# Interface mutations in a nanobody designed against a DUF721 protein

The target was the DUF721 domain-containing protein from a Rhodothermaceae bacterium.

Target sequence: MNSQRQGAPQVLGDLMDTAIDDLGVRAGVDQSRAIEVWHDIAGPIIARVTERVWVRRGKMYVELNSGTWRQELHMHRIQWRDRLNEKLGKRIINEIVFR

Starting nanobody, numbered sequentially along the chain: QVQLQESGGGLVQAGGSLRLSCAASGYTVSSYIMGWYRQAPGKEREFVAAILTSGSTDYADSVKGRFTISRDNAKNTVYLQMNSLKPEDTAVYYCAALDLGRGVDAYWGQGTQVTVSS

This is the structural model for those sequences.
């Protein structure tokens, strides 16, 4: 009954808990800073097409009102993430999702 | 270092046309989001037009149908064709490049004056 035959699902769960713990170190305190830094580096050209920005579990979501801009920013999503974390001084965001 | 040089500004009567040019050095214009901004006296700098790396374009509502942004990769130059000019278009026009790479912020030209008389 207390067996670890849940090993595969339990091991995956442990790996996800570890990833959540890493994101949890970033949660709450740094989320508003990340959003402010995003608006700073994105500037007025991207702000004009941005509906809203939020952070959940280390992912930043940027909602855009233009499919053309969505595609453009998605193509560069790694560079945006890395620039964002560079300005933050530590890795807070592990992925940016443009939708 | 990236450098942008605007040209083509001047004085024109309302209803007239001008073409602004932005010559780039130190990078390839097709690799950046290129844009035009303008600033009238006593106002904040405002977005006019952009051309994306894909070649797609975007415009401020106030200039749609009158202005056209384009790119000539062979000359490493971005253009703003301005038709049906209005006195409200009077401003210093700045070319801008948005670098999406690490460690590089937006680059700005020094601006070119456009004056539209009524």
């Amino acid at each position: 009954m207390n067996s670890q035959r849940q090993g595969a699902p339990q091991v995956l769960g442990d790996l996800m808990d570890t990833a959540i713990d890493d994101l949890g170190v970033r949660a709450g305190v740094d989320q508003s800073r990340a959003i402010e830094v995003w608006h700073d580096i994105a500037g007025p050209i991207i702000a004009r097409v941005t509906e809203r920005v939020w952070v959940r579990r280390g992912k930043m979501y940027v909602e855009l009102n233009s499919g053309t801009w969505r595609q453009e920013l998605h193509m560069h999503r790694i560079q945006w993430r890395d620039r964002l974390n560079e300005k933050l001084g530590k890795r807070i965001i592990n992925e940016i999702v443009f939708r | 270092q990236v450098q942008l040089q605007e040209s083509g500004g001047g004085l024109v009567q309302a209803g007239g046309s001008l073409r602004l040019s932005c010559a780039a050095s130190g990078y390839t214009v097709s690799s950046y989001i290129m844009g035009w901004y303008r600033q009238a006296p006593g106002k904040e700098r405002e977005f006019v037009a952009a051309i994306l790396t894909s070649g797609s374009t975007d415009y401020a509502d106030s200039v749609k149908g009158r202005f056209t942004i384009s790119r000539d990769n062979a000359k490493n130059t971005v253009y703003l064709q301005m038709n049906s000019l209005k006195p409200e278009d009077t401003a210093v026009y700045y070319c801008a490049a948005l670098d999406l790479g690490r460690g590089v912020d937006a680059y700005w030209g020094q601006g070119t004056q456009v004056t539209v008389s009524s």

All structures and binding outcomes described here were computed predictions, not measurements.

## CDR2 and the target surface around W69

The CDR2 mutant L52→N was predicted to bind worse than the starting design. Nanobody L52 had rested against target T68, W69 and E72, whereas the mutant could not be placed reliably on the target. A polar amide was probably a poor substitute for the hydrocarbon beside the tryptophan ring, and leucine was retained.

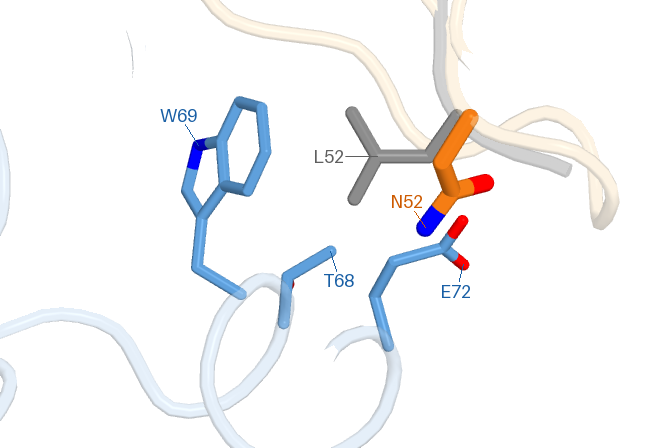
L52→N is overlaid on the earlier pose, with the old side chain in gray, the new one in orange, and target T68, W69 and E72 in blue. The close-ups each come from a single predicted structure, whose polar contacts are dashed; only those that persist from model to model count as bonds in the text.

The CDR2 pair S54→H/D58→Y produced a large predicted loss and was discarded. Nanobody S54 had only grazed target E72, but D58 had formed a salt bridge with target R48 and a hydrogen bond to W69. Removing that carboxylate was a plausible cause, although the two mutations were not separated and the mutant's binding geometry was uncertain.

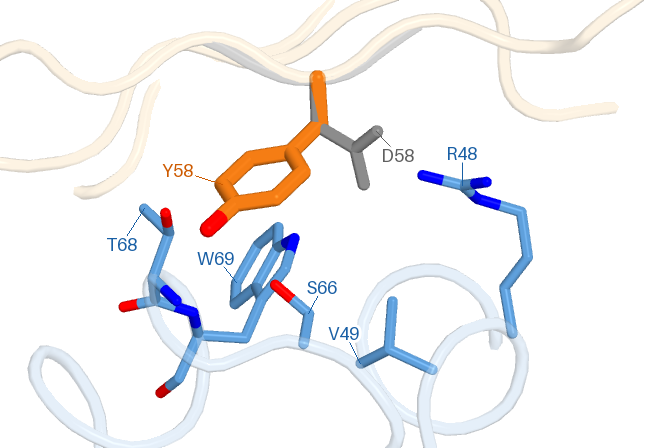
D58→Y is overlaid on the earlier pose among target R48, V49, S66, T68 and W69.

For L52→I/S54→D, predicted affinity was far lower than for the starting design, which remained the running best. No dependable complex emerged. Isoleucine altered the shape of the side chain facing target T68, W69 and E72, while aspartate introduced a negative charge at a position near the acidic E72. Either could have contributed.

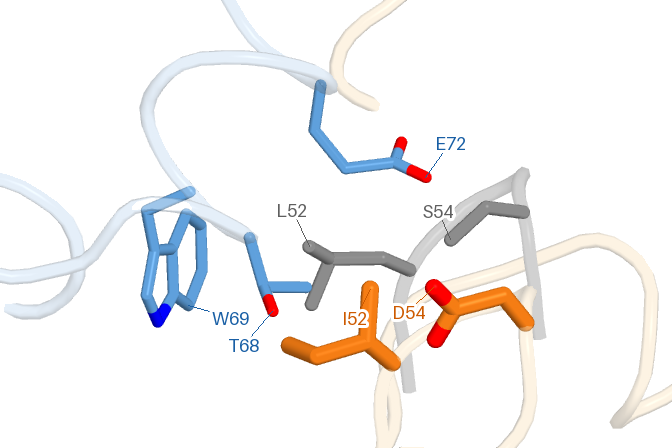
L52→I/S54→D is shown with target T68, W69 and E72.

On its own, L52→I gave a predicted loss and was also set aside. The mutant again lacked a well-defined binding mode. Since isoleucine is as hydrophobic as leucine but branches closer to the backbone, position 52 appeared to depend on shape as well as nonpolar character. The milder loss here suggested that S54→D had added a penalty in the double mutant.

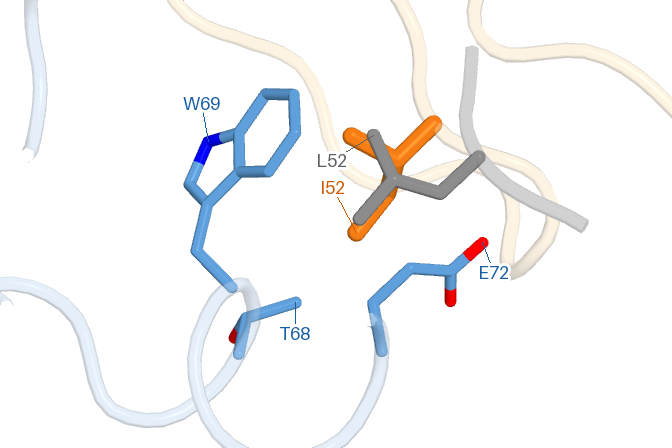
L52→I is shown beside target T68, W69 and E72.

## CDR3 and the target helices around A42 and W80

The CDR3 mutant A106→H was predicted to bind better and became the running best. Alanine had made no persistent contact, whereas histidine hydrogen-bonded to the backbone of target A42. Nanobody V104 also settled against target R83. The longer, polar side chain may have helped by reaching a backbone group inaccessible to a methyl.

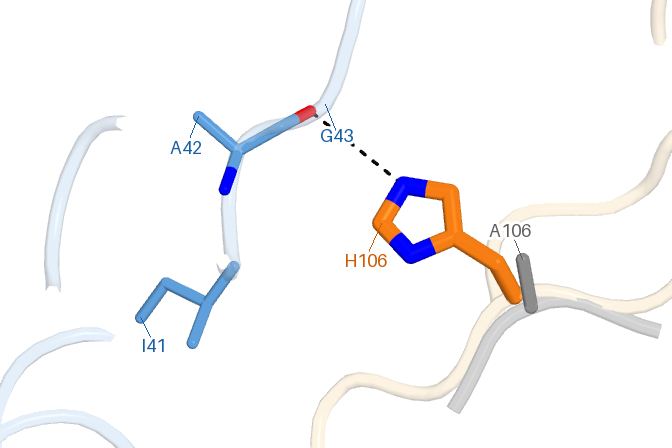
A106→H is shown near target I41, A42 and G43.

Adding D99→E/L100→Q in CDR3 brought a predicted gain, and both mutations were carried forward. L100 had lain against target E72, H76 and W80; glutamine kept the H76 contact and hydrogen-bonded to the other two. Its amide seemed well suited to a patch offering a carboxylate and an indole NH. Position 99, previously without lasting contact, now brushed W80, and its share of the gain could not be separated.

Elsewhere, nanobody S54 and R102 gained backbone hydrogen bonds with target E72 and R83, respectively. L98 met target A42, while H106 lost its bond to that residue.

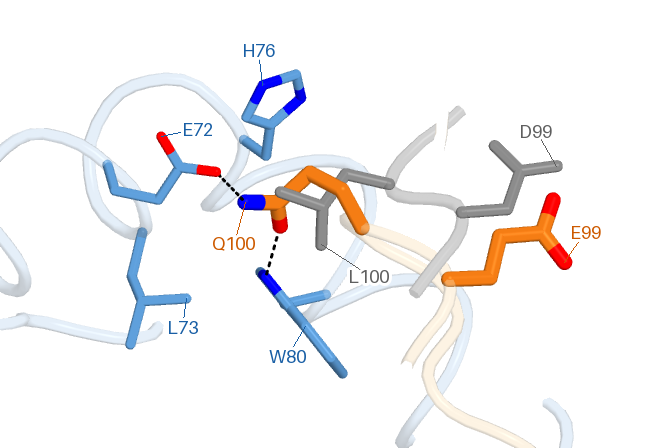
D99→E/L100→Q is shown with target E72, L73, H76 and W80.

With the CDR3 charge reversal D105→R, predicted affinity was lower, and the running best stood. Neither side chain engaged the target consistently, so direct contacts did not explain the result. Nanobody S54 lost its bond with target E72, L98 left target A42, and R102 moved away from the similarly charged target R83, suggesting an indirect effect on how the loops sat.

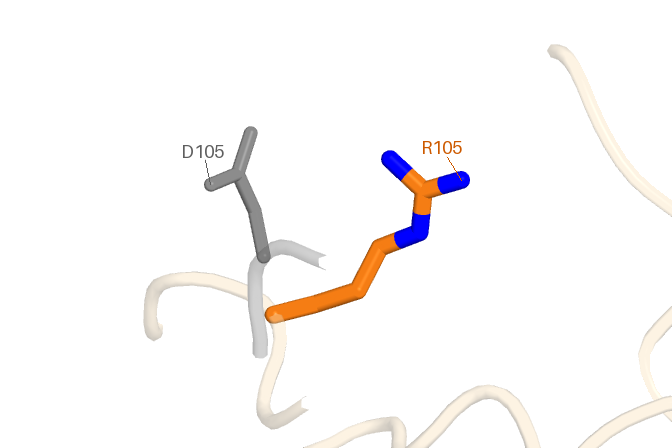
D105→R is shown with the earlier nanobody overlaid on the new pose and no target residue close enough to draw.

## The three loops around target E72 and Q79

The mutant T53→I/G103→E, spanning CDR2 and CDR3, was predicted to bind far worse and was dropped. Isoleucine preserved the backbone hydrogen bond with target E72 but replaced threonine's side-chain bond with nonpolar contact. Position 103 exchanged faint contacts with target I41 and W80 for a faint one with R83. Nanobody S54 and L98 again lost their interactions with target E72 and A42. The missing hydroxyl, the loss of glycine's flexibility, or both may have been responsible.

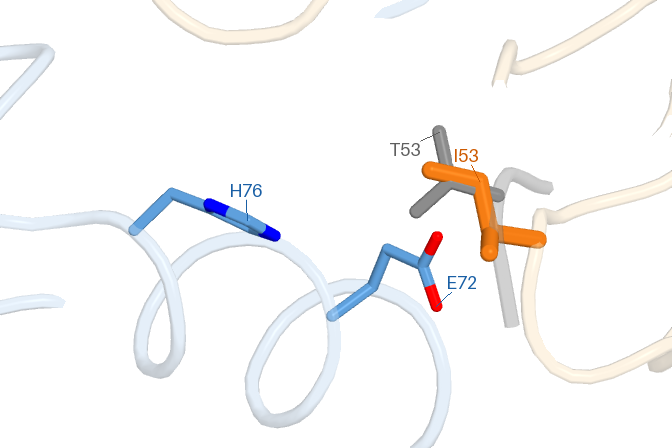
T53→I is shown beside target E72 and H76.

Combining CDR1 and CDR3 mutations in I33→V/G101→S left predicted affinity essentially unchanged, so the pair was not adopted. Valine kept the contact with target W69 and added E72, while serine skimmed only H76 and Q79, where glycine had also approached W80 and R83. Nanobody S56 and V104 met target T68 and Q79, and Q100 gained a backbone hydrogen bond with H76. These additions may have been offset by losses between nanobody S54, L98 and R102 and target E72, A42 and R83, respectively.

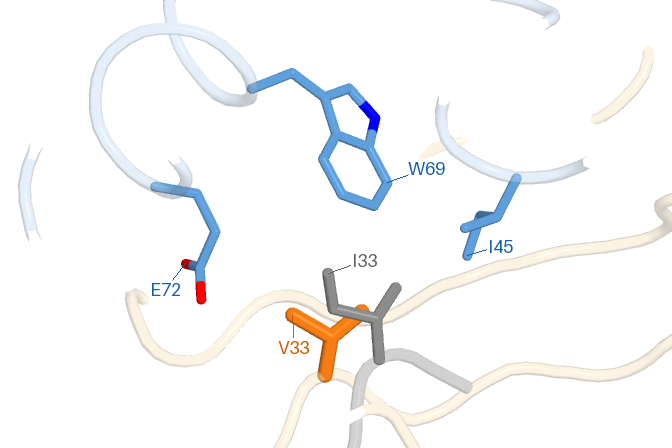
I33→V is shown with target I45, W69 and E72.

For I33→V/G101→A/D105→R, predicted affinity was higher, and this mutant became the running best. V33 again lay against target W69 and E72, A101 lightly touched H76 and Q79, and R105 had no stable partner. Nanobody S56 gained contact with target T68, and V104 with Q79 and W80, while S54 lost its bond to E72 and L98 withdrew from A42 and I46.

No single mutation could be credited. D105→R had been unfavorable alone and I33→V had belonged to a neutral pair, so the benefit probably arose from alanine at 101 or from the combination.

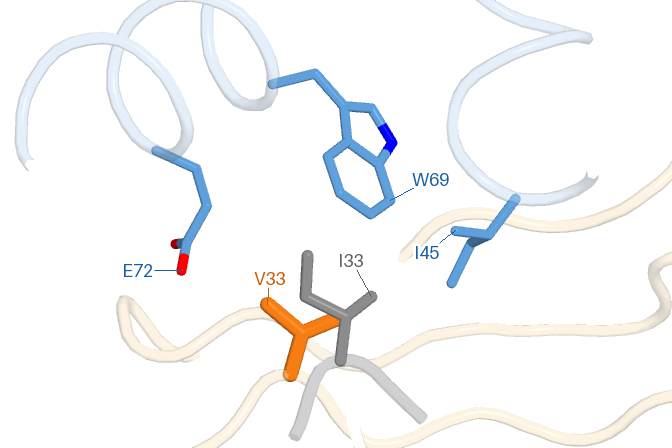
I33→V in the triple mutant is shown with target I45, W69 and E72.

## The patch formed by target R48, T68 and W69

The single CDR2 mutation D58→I caused a large predicted loss and was rejected. Isoleucine still touched target W69 but could provide neither the hydrogen bond to it nor the salt bridge with R48. Framework Y37 also lost a bond to the backbone of target I45, and L52 lost contact with E72. Hydrophobic contact apparently could not replace the carboxylate's polar interactions.

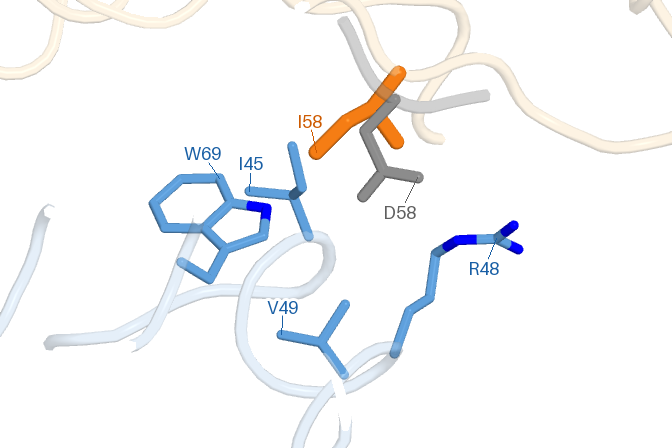
D58→I is shown among target I45, R48, V49 and W69.

The CDR2 mutant L52→V/D58→E was predicted to bind worse than the running best and was not kept. The shorter valine reached target T68 and E72 but no longer W69. Glutamate hydrogen-bonded to target S66 and W69, yet lost the R48 salt bridge despite retaining the charge. Side-chain length therefore seemed to matter at one or both positions.

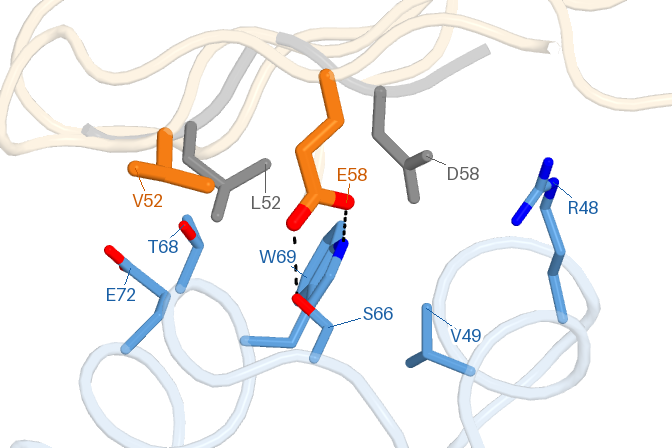
L52→V/D58→E is shown with target R48, V49, S66, T68, W69 and E72.

Predicted affinity was far lower for A50→V/T53→I/D58→Y, all in CDR2, leaving the running best in place. Beforehand, A50 had touched target I45, T53 had hydrogen-bonded to E72, and D58 had engaged R48 and W69. The mutant's placement was too uncertain to assign new contacts. Removing both the hydroxyl and the carboxylate was a likely cause, possibly compounded by crowding at position 50.

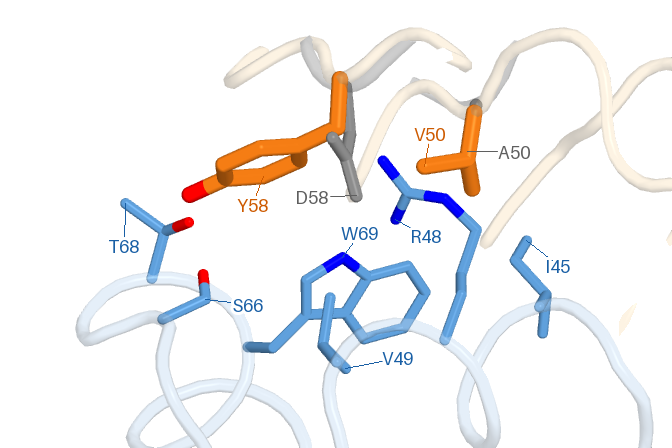
A50→V and D58→Y are overlaid on the earlier pose near target I45, R48, V49, S66, T68 and W69.

Mutating all three loops with V33→R/L52→I/L98→F led to a large predicted loss, and none of these mutations was retained. V33 and L52 had shared target W69 and E72, and L98 had rested on W80, but the mutant yielded no trustworthy arrangement. L52→I had already been unfavorable alone, and the bulkier arginine and phenylalanine may have further disturbed the fit around the tryptophans.

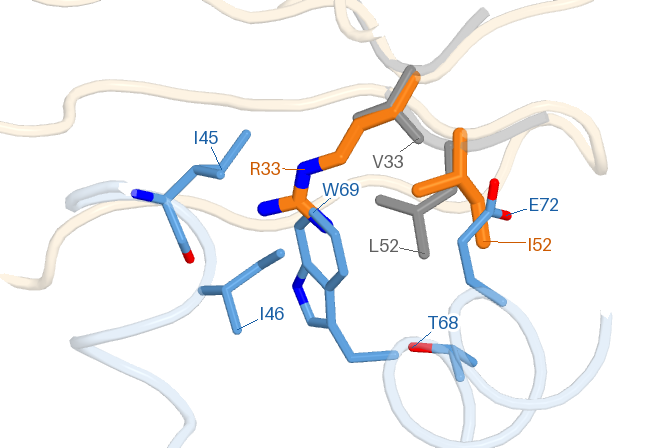
V33→R and L52→I are overlaid on the earlier pose near target I45, I46, T68, W69 and E72.

## Contacts around target W80 and in the neighboring loops

The mutant T28→P/V104→I was predicted to bind better and took over as the running best. Position 28 in CDR1 made no sustained contact before or after, and I104 in CDR3 lay against target Q79, W80 and R83 just as valine had. The contacts thus left the gain unexplained. Isoleucine might have covered that surface more fully, or proline might have stiffened CDR1.

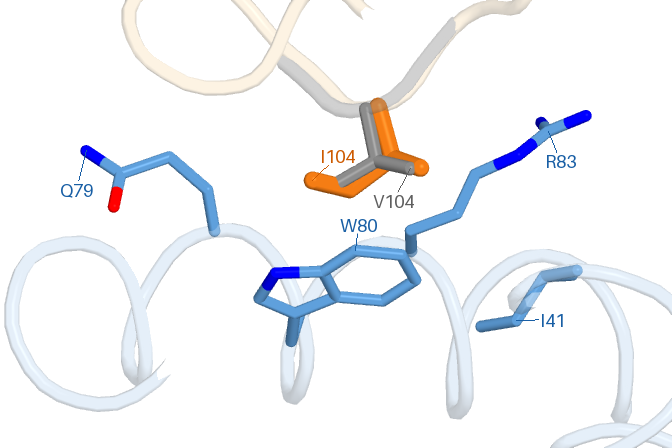
V104→I is shown with target I41, Q79, W80 and R83.

A set of CDR1 and CDR3 mutations, V33→S/L98→N/G103→E, gave a large predicted loss and was discarded. S33 stayed against target W69 and hydrogen-bonded to E72, and position 98 moved from W80 to I46. E103 made a backbone hydrogen bond with target R83, where glycine had grazed Q79. Nanobody A96 gained contact with target I45, and H106 with G43 and P44, but F47 left I45 and D58 lost its bond to W69. The new interactions apparently failed to compensate for reduced hydrophobic cover or an altered loop shape.

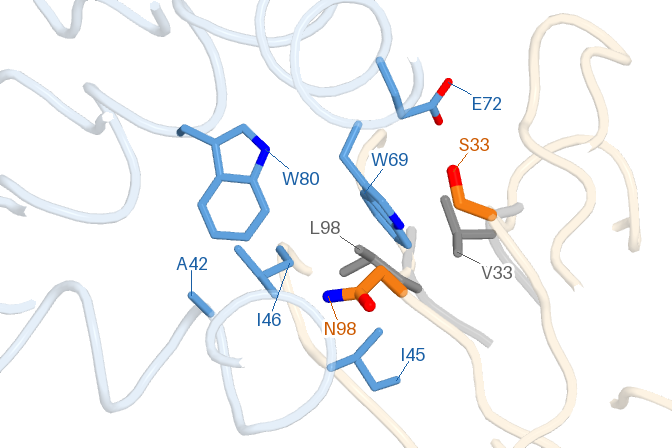
V33→S and L98→N are shown with target A42, I45, I46, W69, E72 and W80.

With S56→T/L98→G, in CDR2 and CDR3, the nanobody was predicted to bind far worse, and the running best was retained. S56 had contacted target T68 and L98 had contacted W80; the mutant could not be positioned with any certainty. Glycine removed the leucine side chain and may have loosened CDR3, although a poor fit of threonine beside T68 could not be excluded.

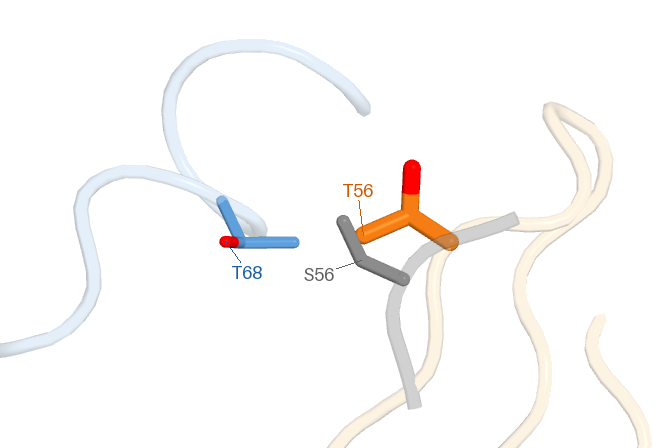
S56→T is shown beside target T68.

## The complete interface

The best design overall carried T28→P/I33→V/D99→E/L100→Q/G101→A/V104→I/D105→R/A106→H. Its predicted affinity was far higher than that of the starting nanobody, and its interface was modelled with confidence.

Final sequence: QVQLQESGGGLVQAGGSLRLSCAASGYPVSSYVMGWYRQAPGKEREFVAAILTSGSTDYADSVKGRFTISRDNAKNTVYLQMNSLKPEDTAVYYCAALEQARGIRHYWGQGTQVTVSS

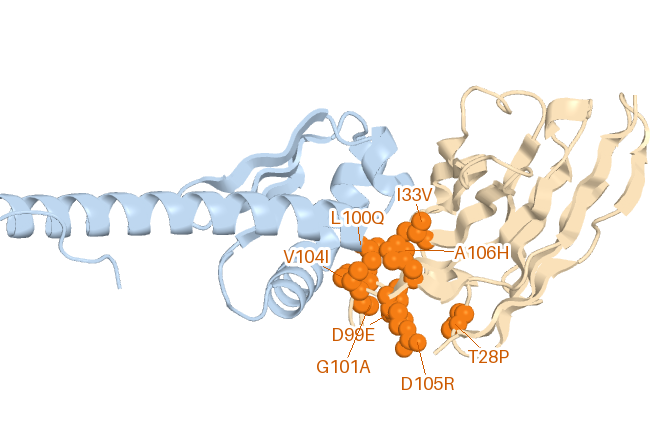
The final complex is shown with the target in pale blue, the nanobody in pale orange, and side chains that differ from the start as orange spheres.

The predictions favored keeping the nanobody's original CDR2: leucine at 52 against target T68, W69 and E72, a threonine hydroxyl at 53 for E72, and the short carboxylate of D58 for R48 and W69. Around this core, nanobody V33 covered target W69 and E72, S56 met T68, the aromatic Y37 and F47 lay against I45, and Y59 formed a backbone hydrogen bond with R48.

In CDR3, they favored aliphatic side chains at 98 and 104 around target W80 and a glutamine at 100 bonding to E72 and W80, though these preferences came from combined mutations. Histidine at 106 was beneficial alone and ultimately bonded to the backbone of target I41.

The predictions argued against changing the shape or polarity of L52 and against removing the charge at 58. Less directly, they disfavored aspartate at 54, isoleucine at 53, glutamate at 58 or 103, polar residues at 33, and replacement of L98.